Mutating a nanobody against a Pseudomonas exonuclease subunit

A glutamate near the end of a helix stands out in this binding site, with a loop of the starting nanobody gathered around it. It belongs to the target, a putative exodeoxyribonuclease VII small subunit from Pseudomonas. All structures here are computed, and each effect described rests on a prediction of the interface rather than a measurement.

Target sequence: MSSDVRATYEENAAFIKATVERLERGEVSIDELESIAAQMSQSFQFCQDRLAKTRQVVAETMKQAAPASDC

Starting nanobody: QVQLQESGGGLVQAGGSLRLSCAASGNSFSMILLGWYRQAPGKEREFVAAITLRGTPMYADSVKGRFTISRDNAKNTVYLQMNSLKPEDTAVYYCASMSSGYWGQGTQVTVSS

Modelled complex:
């Protein structure tokens, strides 16, 4: 039961990889090109947003776990 | 952060040639699909050519046979060789990272008759 919308990091990363392979094999027409490029950009932005949120959560966790300065 | 810097534009007579360059920098994703768009006065920006990381080119019908896109991955630079130029090729030419949605500031190409 996979969603029709790319909802996870793994789905978006897989879409980017598969789309790059289609482009390299010449399987994308000029008519599709801008739509496919926009979709890759959306998937990339999704992945970047997830990484930024993960980085922020890690940074906040490390603040809580690490004393500010051990005196 | 993606940065794209075009150069090589200018004024040329019809039938002449120009070579545009685009120095690209950024993450690996932004280098996957690079290309050129152009915008003539009063017209919408239009696709000209694109090239994949492995060098597979794609061209708009209006430029096929006259323009050649290439890239040098060691220099992260994309080239557009424009031959047999016509006055209708007059436009601002934009380098683009199509995979990331970023664009350069453009370089003017003017083809006089």
């Amino acid at each position: 039961m996979s969603s029709d919308v790319r909802a996870t990091y793994e789905e978006n990363a897989a879409f980017i990889k598969a789309t790059v392979e289609r482009l390299e094999r010449g399987e994308v027409s000029i008519d599709e090109l801008e739509s496919i490029a926009a979709q890759m950009s959306q998937s990339f932005q999704f992945c970047q947003d997830r990484l930024a949120k993960t980085r922020q959560v890690v940074a906040e966790t490390m603040k809580q776990a690490a004393p500010a300065s051990d005196c | 952060q993606v940065q794209l810097q075009e150069s090589g534009g200018g004024l040329v007579q019809a039938g002449g040639s120009l070579r545009l360059s685009c120095a690209a920098s950024g993450n690996s994703f932004s280098m996957i699909l690079l290309g050129w768009y152009r915008q003539a006065p009063g017209k919408e920006r239009e696709f000209v050519a694109a090239i994949t990381l492995r060098g597979t080119p794609m061209y708009a019908d209006s430029v096929k046979g006259r323009f050649t896109i290439s890239r040098d991955n060691a220099k992260n630079t994309v080239y557009l060789q424009m031959n047999s130029l016509k006055p209708e090729d007059t436009a601002v030419y934009y380098c683009a990272s199509m995979s990331s949605g970023y664009w350069g500031q453009g370089t003017q190409v003017t083809v006089s008759s």

Numbering is sequential along each chain, with no antibody scheme. That glutamate is the target's Glu24, and the loop is the binder's CDR2. Nearby, the binder's framework Tyr37 hydrogen-bonds to target Glu34, and its Phe47 rests against target Ile30 and Leu33. Every mutation is in the binder, and each variant is compared with the template, the best design so far.

1. Is it worth combining p.Ile32Leu and p.Leu33Ser in CDR1, p.Thr56Ala in CDR2 and p.Ser99Trp in CDR3? Probably not; binding is predicted to fall sharply. In the template, binder Ile32 and Leu33 lie against target Val20 and Leu23, Thr56 hydrogen-bonds to the target's Glu24 backbone, and Ser99 grazes target Ala37, Met40 and Ser41. The variant has no reliable placement, so no single mutation can be blamed.

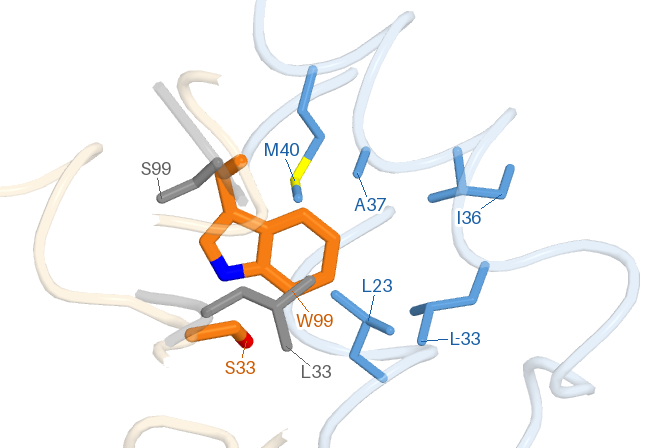
Mutations p.Ser99Trp and p.Leu33Ser are overlaid on the template's pose near target Leu23, Leu33, Ala37 and Met40, with old side chains gray, new ones orange and target residues blue. Each close-up shows one of several predicted models, with close polar atoms joined by dashes; the text goes by what most predictions agree on, which may be fewer bonds.

2. How does p.Leu53Arg in CDR2 fare against the template? About equally, by prediction, and the template stays. Leu53 makes a backbone hydrogen bond to target Glu24, whereas arginine only brushes that residue. Despite the opposite charges, no salt bridge appears.

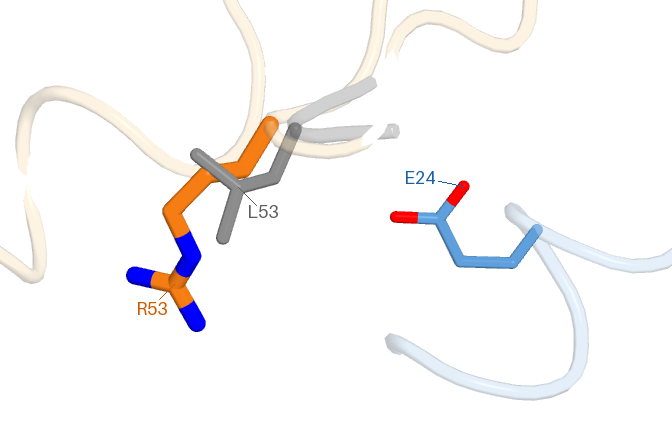
Mutation p.Leu53Arg is shown with target Glu24.

3. Does p.Phe29Trp in CDR1 make the binder stick better? Yes, predicted binding improves, and this variant becomes the template. Both residues sit against target Ile16, Met40 and Phe44. The larger indole plausibly covers this hydrophobic patch more fully, although binder Ile32 loses touch with target Val20.

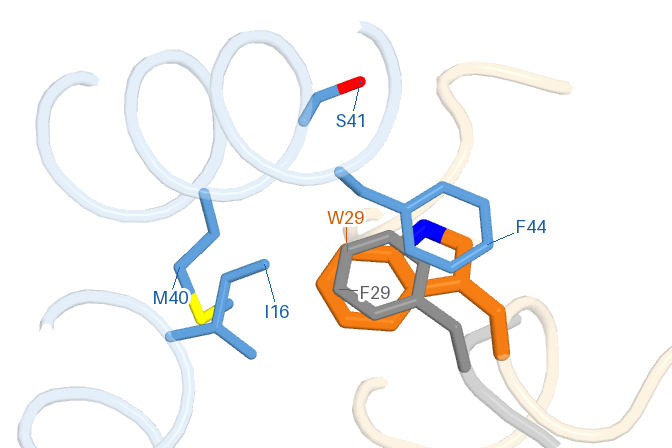
Mutation p.Phe29Trp is shown with target Ile16, Met40, Ser41 and Phe44.

4. Would p.Thr52Ser in CDR2 tighten or loosen the grip? Neither, according to the prediction, so threonine stays. Serine keeps the hydrogen bond to target Glu24 but gives up threonine's close fit against Leu23 and Glu24. The methyl group therefore seems dispensable.

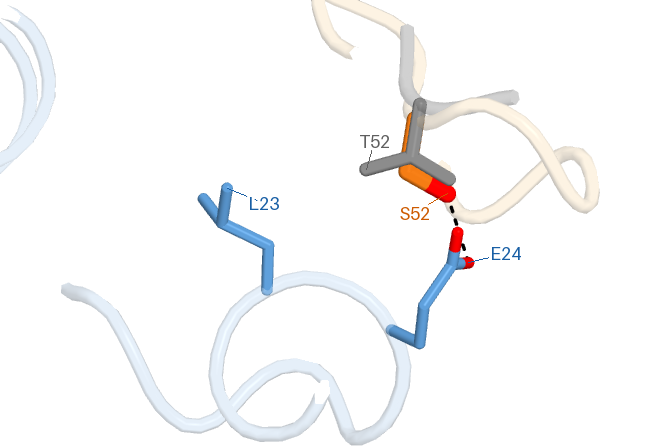
Mutation p.Thr52Ser is shown with target Leu23 and Glu24.

5. Is p.Arg54Leu in CDR2 worth making? Probably not; a large loss of binding is predicted. Leucine preserves both the backbone hydrogen bond and the close contact with target Glu24. Elsewhere, binder Ile32 regains target Val20, but Trp29 loses target Met40 and Tyr37 lets go of target Glu34. Removing a positive charge near the target's Glu21 and Glu24 may unsettle the wider interface.

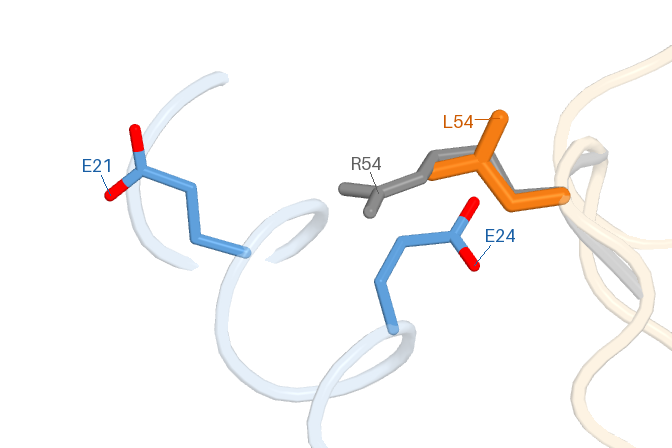
Mutation p.Arg54Leu is shown with target Glu21 and Glu24.

6. How does p.Thr56Val in CDR2 compare with the template? It is predicted to fare worse. Valine has nearly threonine's shape and still leans on target Glu24, but it cannot hydrogen-bond to that residue's backbone. The missing hydroxyl is the likely cost.

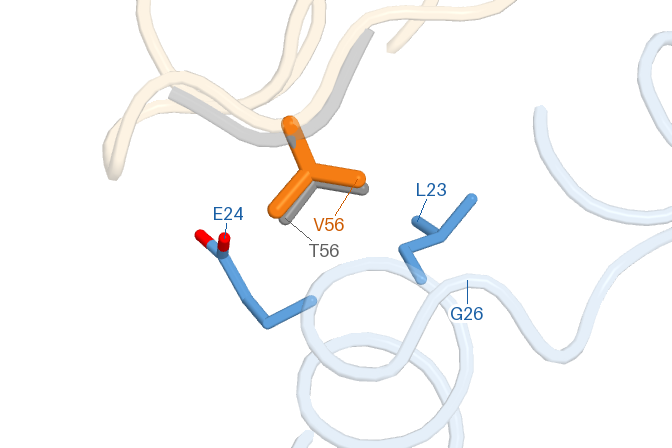
Mutation p.Thr56Val is shown with target Leu23, Glu24 and Gly26.

7. Do p.Trp29Tyr, p.Arg54Tyr, p.Gly55Arg and p.Ser99His together improve binding? No, predicted binding is far weaker. In the template, Trp29 covers the hydrophobic patch, Arg54 holds target Glu24, Gly55 skims it, and Ser99 makes a backbone hydrogen bond to target Ser41. The variant settles into no dependable arrangement, leaving the individual effects unknown.

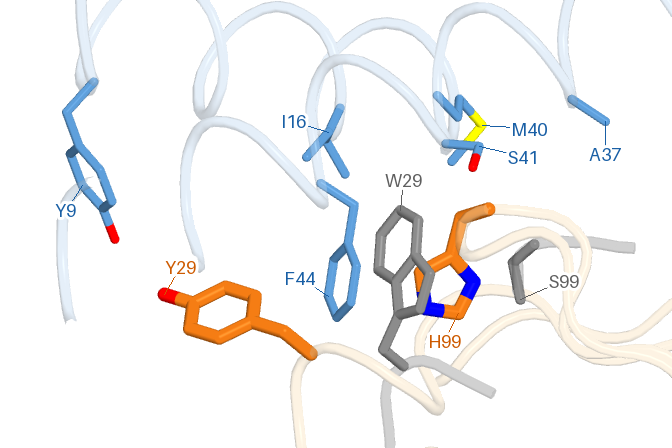
Mutations p.Trp29Tyr and p.Ser99His are shown with target Ile16, Ala37, Met40, Ser41 and Phe44.

8. Would p.Ala50Leu in CDR2 strengthen or weaken the hold? It is predicted to weaken it greatly. Alanine hardly reaches target Leu33, while leucine presses against it. Binder Ile32, Leu33 and Thr56 also gain contacts, with target Val20, Met40 and Glu24 respectively. However, Trp29 loses target Met40 and Tyr37 loses target Glu34, suggesting that the added bulk pushes the partners out of register.

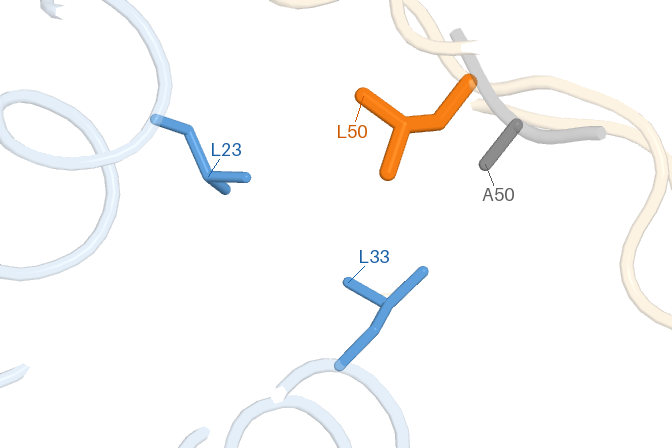
Mutation p.Ala50Leu is shown with target Leu23 and Leu33.

9. Would p.Leu53Pro in CDR2 pay off? Probably not; binding is expected to drop steeply. Proline trades the backbone hydrogen bond to target Glu24 for contact with Val20. Binder Thr56 gains a hydrogen bond to Glu24, while Trp29 slips off target Met40. Arginine at position 53 also lacks the backbone bond, at no evident cost, so proline's constraint on loop shape is the likelier cause.

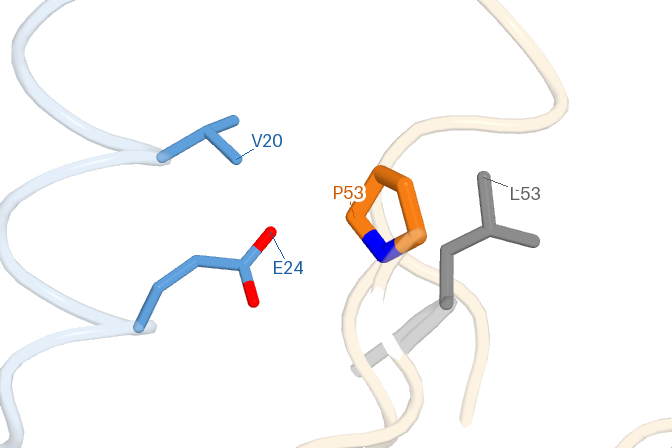
Mutation p.Leu53Pro is shown with target Val20 and Glu24.

10. How does p.Met58Trp in CDR2 fare? Better, by prediction, and it joins Trp29 in the template. Methionine here contacts only target Leu33. Tryptophan spans target Leu23, Ile30 and Leu33 and hydrogen-bonds to the backbone of Val28. A broad ring bearing an NH donor appears well suited to this nonpolar surface beside a loop.

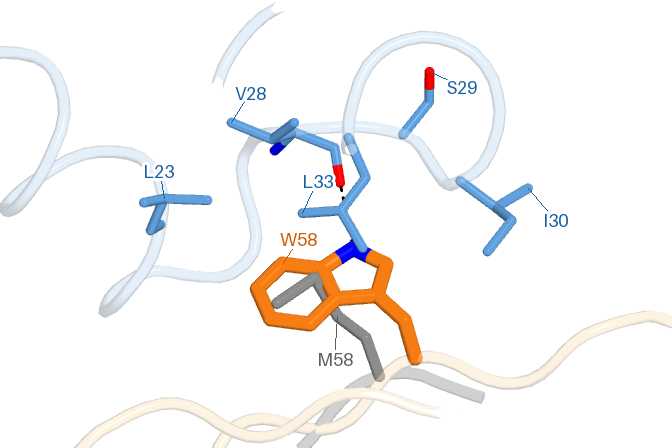
Mutation p.Met58Trp is shown with target Leu23, Val28, Ser29, Ile30 and Leu33.

11. Does the set p.Trp29Phe, p.Arg54Leu, p.Trp58Met and p.Met98Arg help the binder stick? No, modelled binding is much worse. The variant undoes both tryptophan gains, removes the arginine beside target Glu24, and puts a charge where CDR3's Met98 meets target Leu33 and Ala37. Any of these could contribute, but no trustworthy complex emerges to tell them apart.

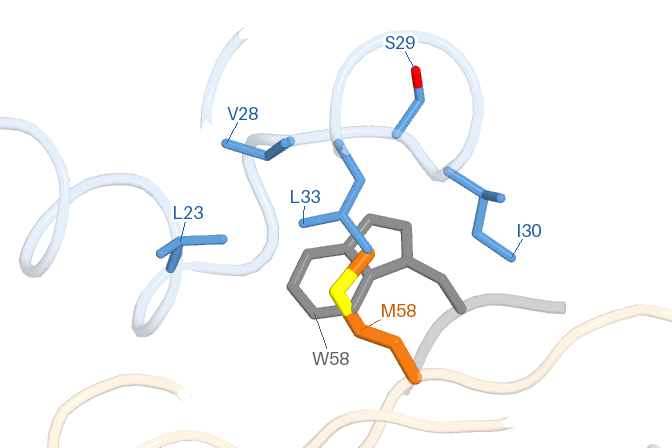
Mutation p.Trp58Met is shown with target Leu23, Val28, Ser29, Ile30 and Leu33.

12. Would p.Trp29Leu tighten or loosen the grip? Loosen it, the prediction says. Leucine keeps target Met40 and Phe44 but no longer reaches Ile16. Binder Leu33 picks up target Leu33, while Ser99 loses its backbone bond to target Ser41. Leucine is probably too small to span the patch.

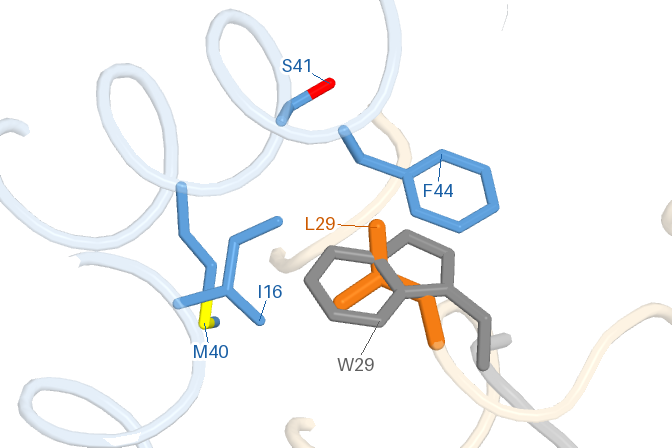
Mutation p.Trp29Leu is shown with target Ile16, Met40, Ser41 and Phe44.

13. Are p.Trp29Ile, p.Gly55Arg, p.Thr56Lys and p.Trp58Ile worth making together? Probably not; predicted binding falls a long way. Ile29 misses target Met40, Arg55 finds no lasting partner, Lys56 lies against target Glu24 and Gly26 without threonine's hydrogen bond, and Ile58 keeps only target Leu33. The binder shifts, picking up contacts with target Phe44, Leu23 and Met40 through other residues but losing the bond to Ser41. Shrinking both tryptophans may contribute, though neither change is isolated.

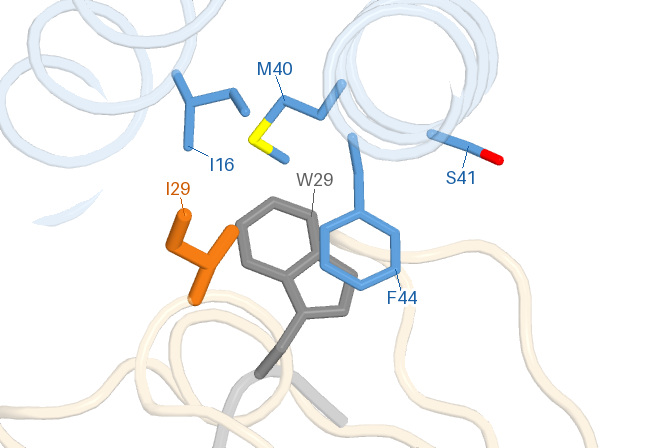
Mutation p.Trp29Ile is shown with target Ile16, Met40, Ser41 and Phe44.

14. How does p.Trp29Tyr fare alone? Worse than the template, by prediction. Tyrosine keeps target Ile16 and Phe44 but exchanges the nonpolar contact with Met40 for a hydrogen bond to its backbone. Binder Ser99 also loses its bond to target Ser41. The new polar contact apparently does not repay these losses.

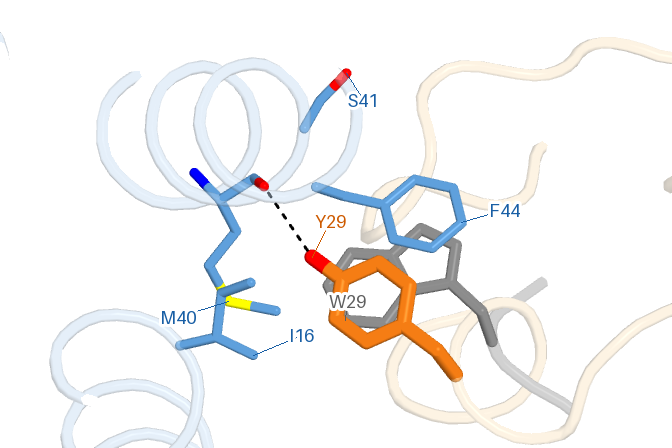
Mutation p.Trp29Tyr is shown with target Ile16, Met40, Ser41 and Phe44.

15. Do p.Asn27Glu, p.Trp29Phe and p.Ile32Lys in CDR1, with p.Ser99Leu in CDR3, improve binding? Yes, a gain is predicted, and all four enter the template. Glu27 lightly touches target Phe44, where asparagine had no steady partner. Phe29 covers the same patch as tryptophan plus target Ser41, and Lys32 rests on target Val20 as isoleucine did. Leu99 keeps the backbone bond to Ser41 and adds nonpolar contact with target Ala37 and Met40, while binder Arg54 gains a salt bridge to target Glu21. The credit belongs to the set, so this does not show that phenylalanine beats tryptophan.

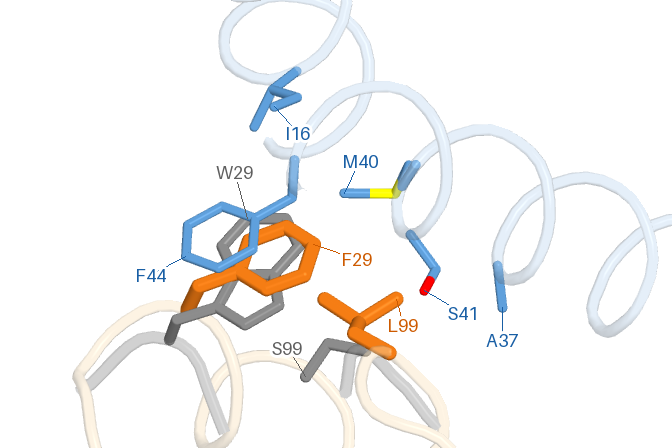
Mutations p.Trp29Phe and p.Ser99Leu are shown with target Ile16, Ala37, Met40, Ser41 and Phe44.

16. Would p.Phe29Val firm up or relax the hold? It is predicted to relax it considerably. Valine retains target Ile16 and Phe44 and touches the terminal Cys71, but loses Met40 and Ser41. Binder Met98 and Ser100 gain target Ala37 and Phe44, yet Arg54's bridge to Glu21, Thr56's close fit against Glu24 and Leu99's bond to Ser41 disappear. So small a side chain probably fails to anchor this end of the interface.

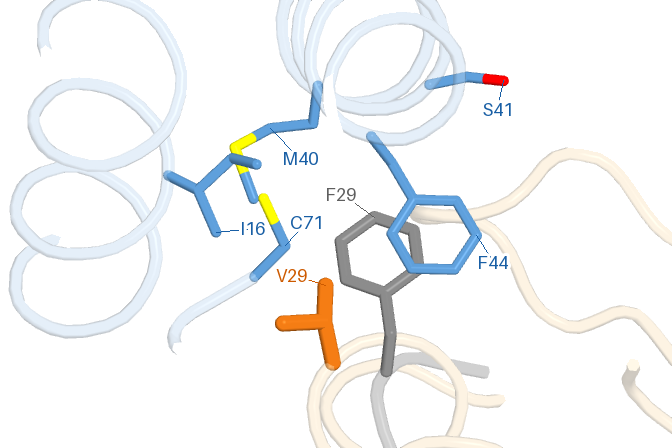
Mutation p.Phe29Val is shown with target Ile16, Met40, Ser41, Phe44 and Cys71.

The best design overall is variant 15, which differs from the start by p.Asn27Glu, p.Ile32Lys, p.Met58Trp and p.Ser99Leu. Its interface is modelled with confidence, and its predicted binding is far better than the starting nanobody's.

Final sequence: QVQLQESGGGLVQAGGSLRLSCAASGESFSMKLLGWYRQAPGKEREFVAAITLRGTPWYADSVKGRFTISRDNAKNTVYLQMNSLKPEDTAVYYCASMLSGYWGQGTQVTVSS

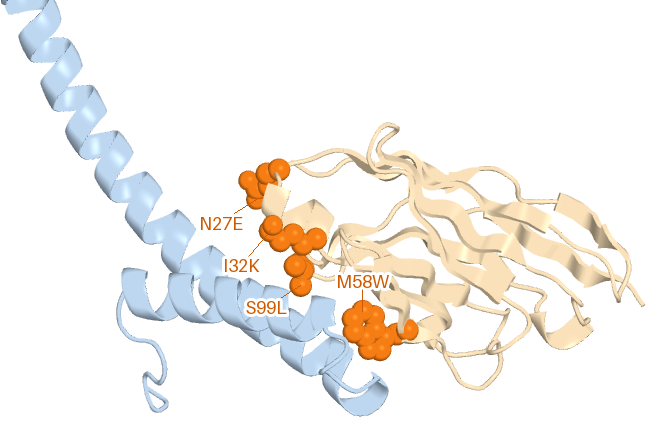
The whole final complex is shown with the target pale blue, the binder pale orange and side chains that differ from the start as orange spheres.

What does this target want from a binder? The predictions favor large aromatic side chains on its two hydrophobic patches: tryptophan or phenylalanine at binder position 29, over target Ile16, Met40 and Phe44, and tryptophan at 58, over target Leu23, Ile30 and Leu33. Around target Glu24, they favor arginine at 54 and hydroxyl groups at 52 and 56. The best design also keeps framework Tyr37 on target Glu34 and Phe47 on target Ile30 and Leu33. Its Leu99 fits against target Ala37 and Met40, although that residue is supported only as part of a set. The predictions argue against aliphatic residues or tyrosine at 29, added bulk at 50, proline at 53, leucine at 54 and loss of the hydroxyl at 56.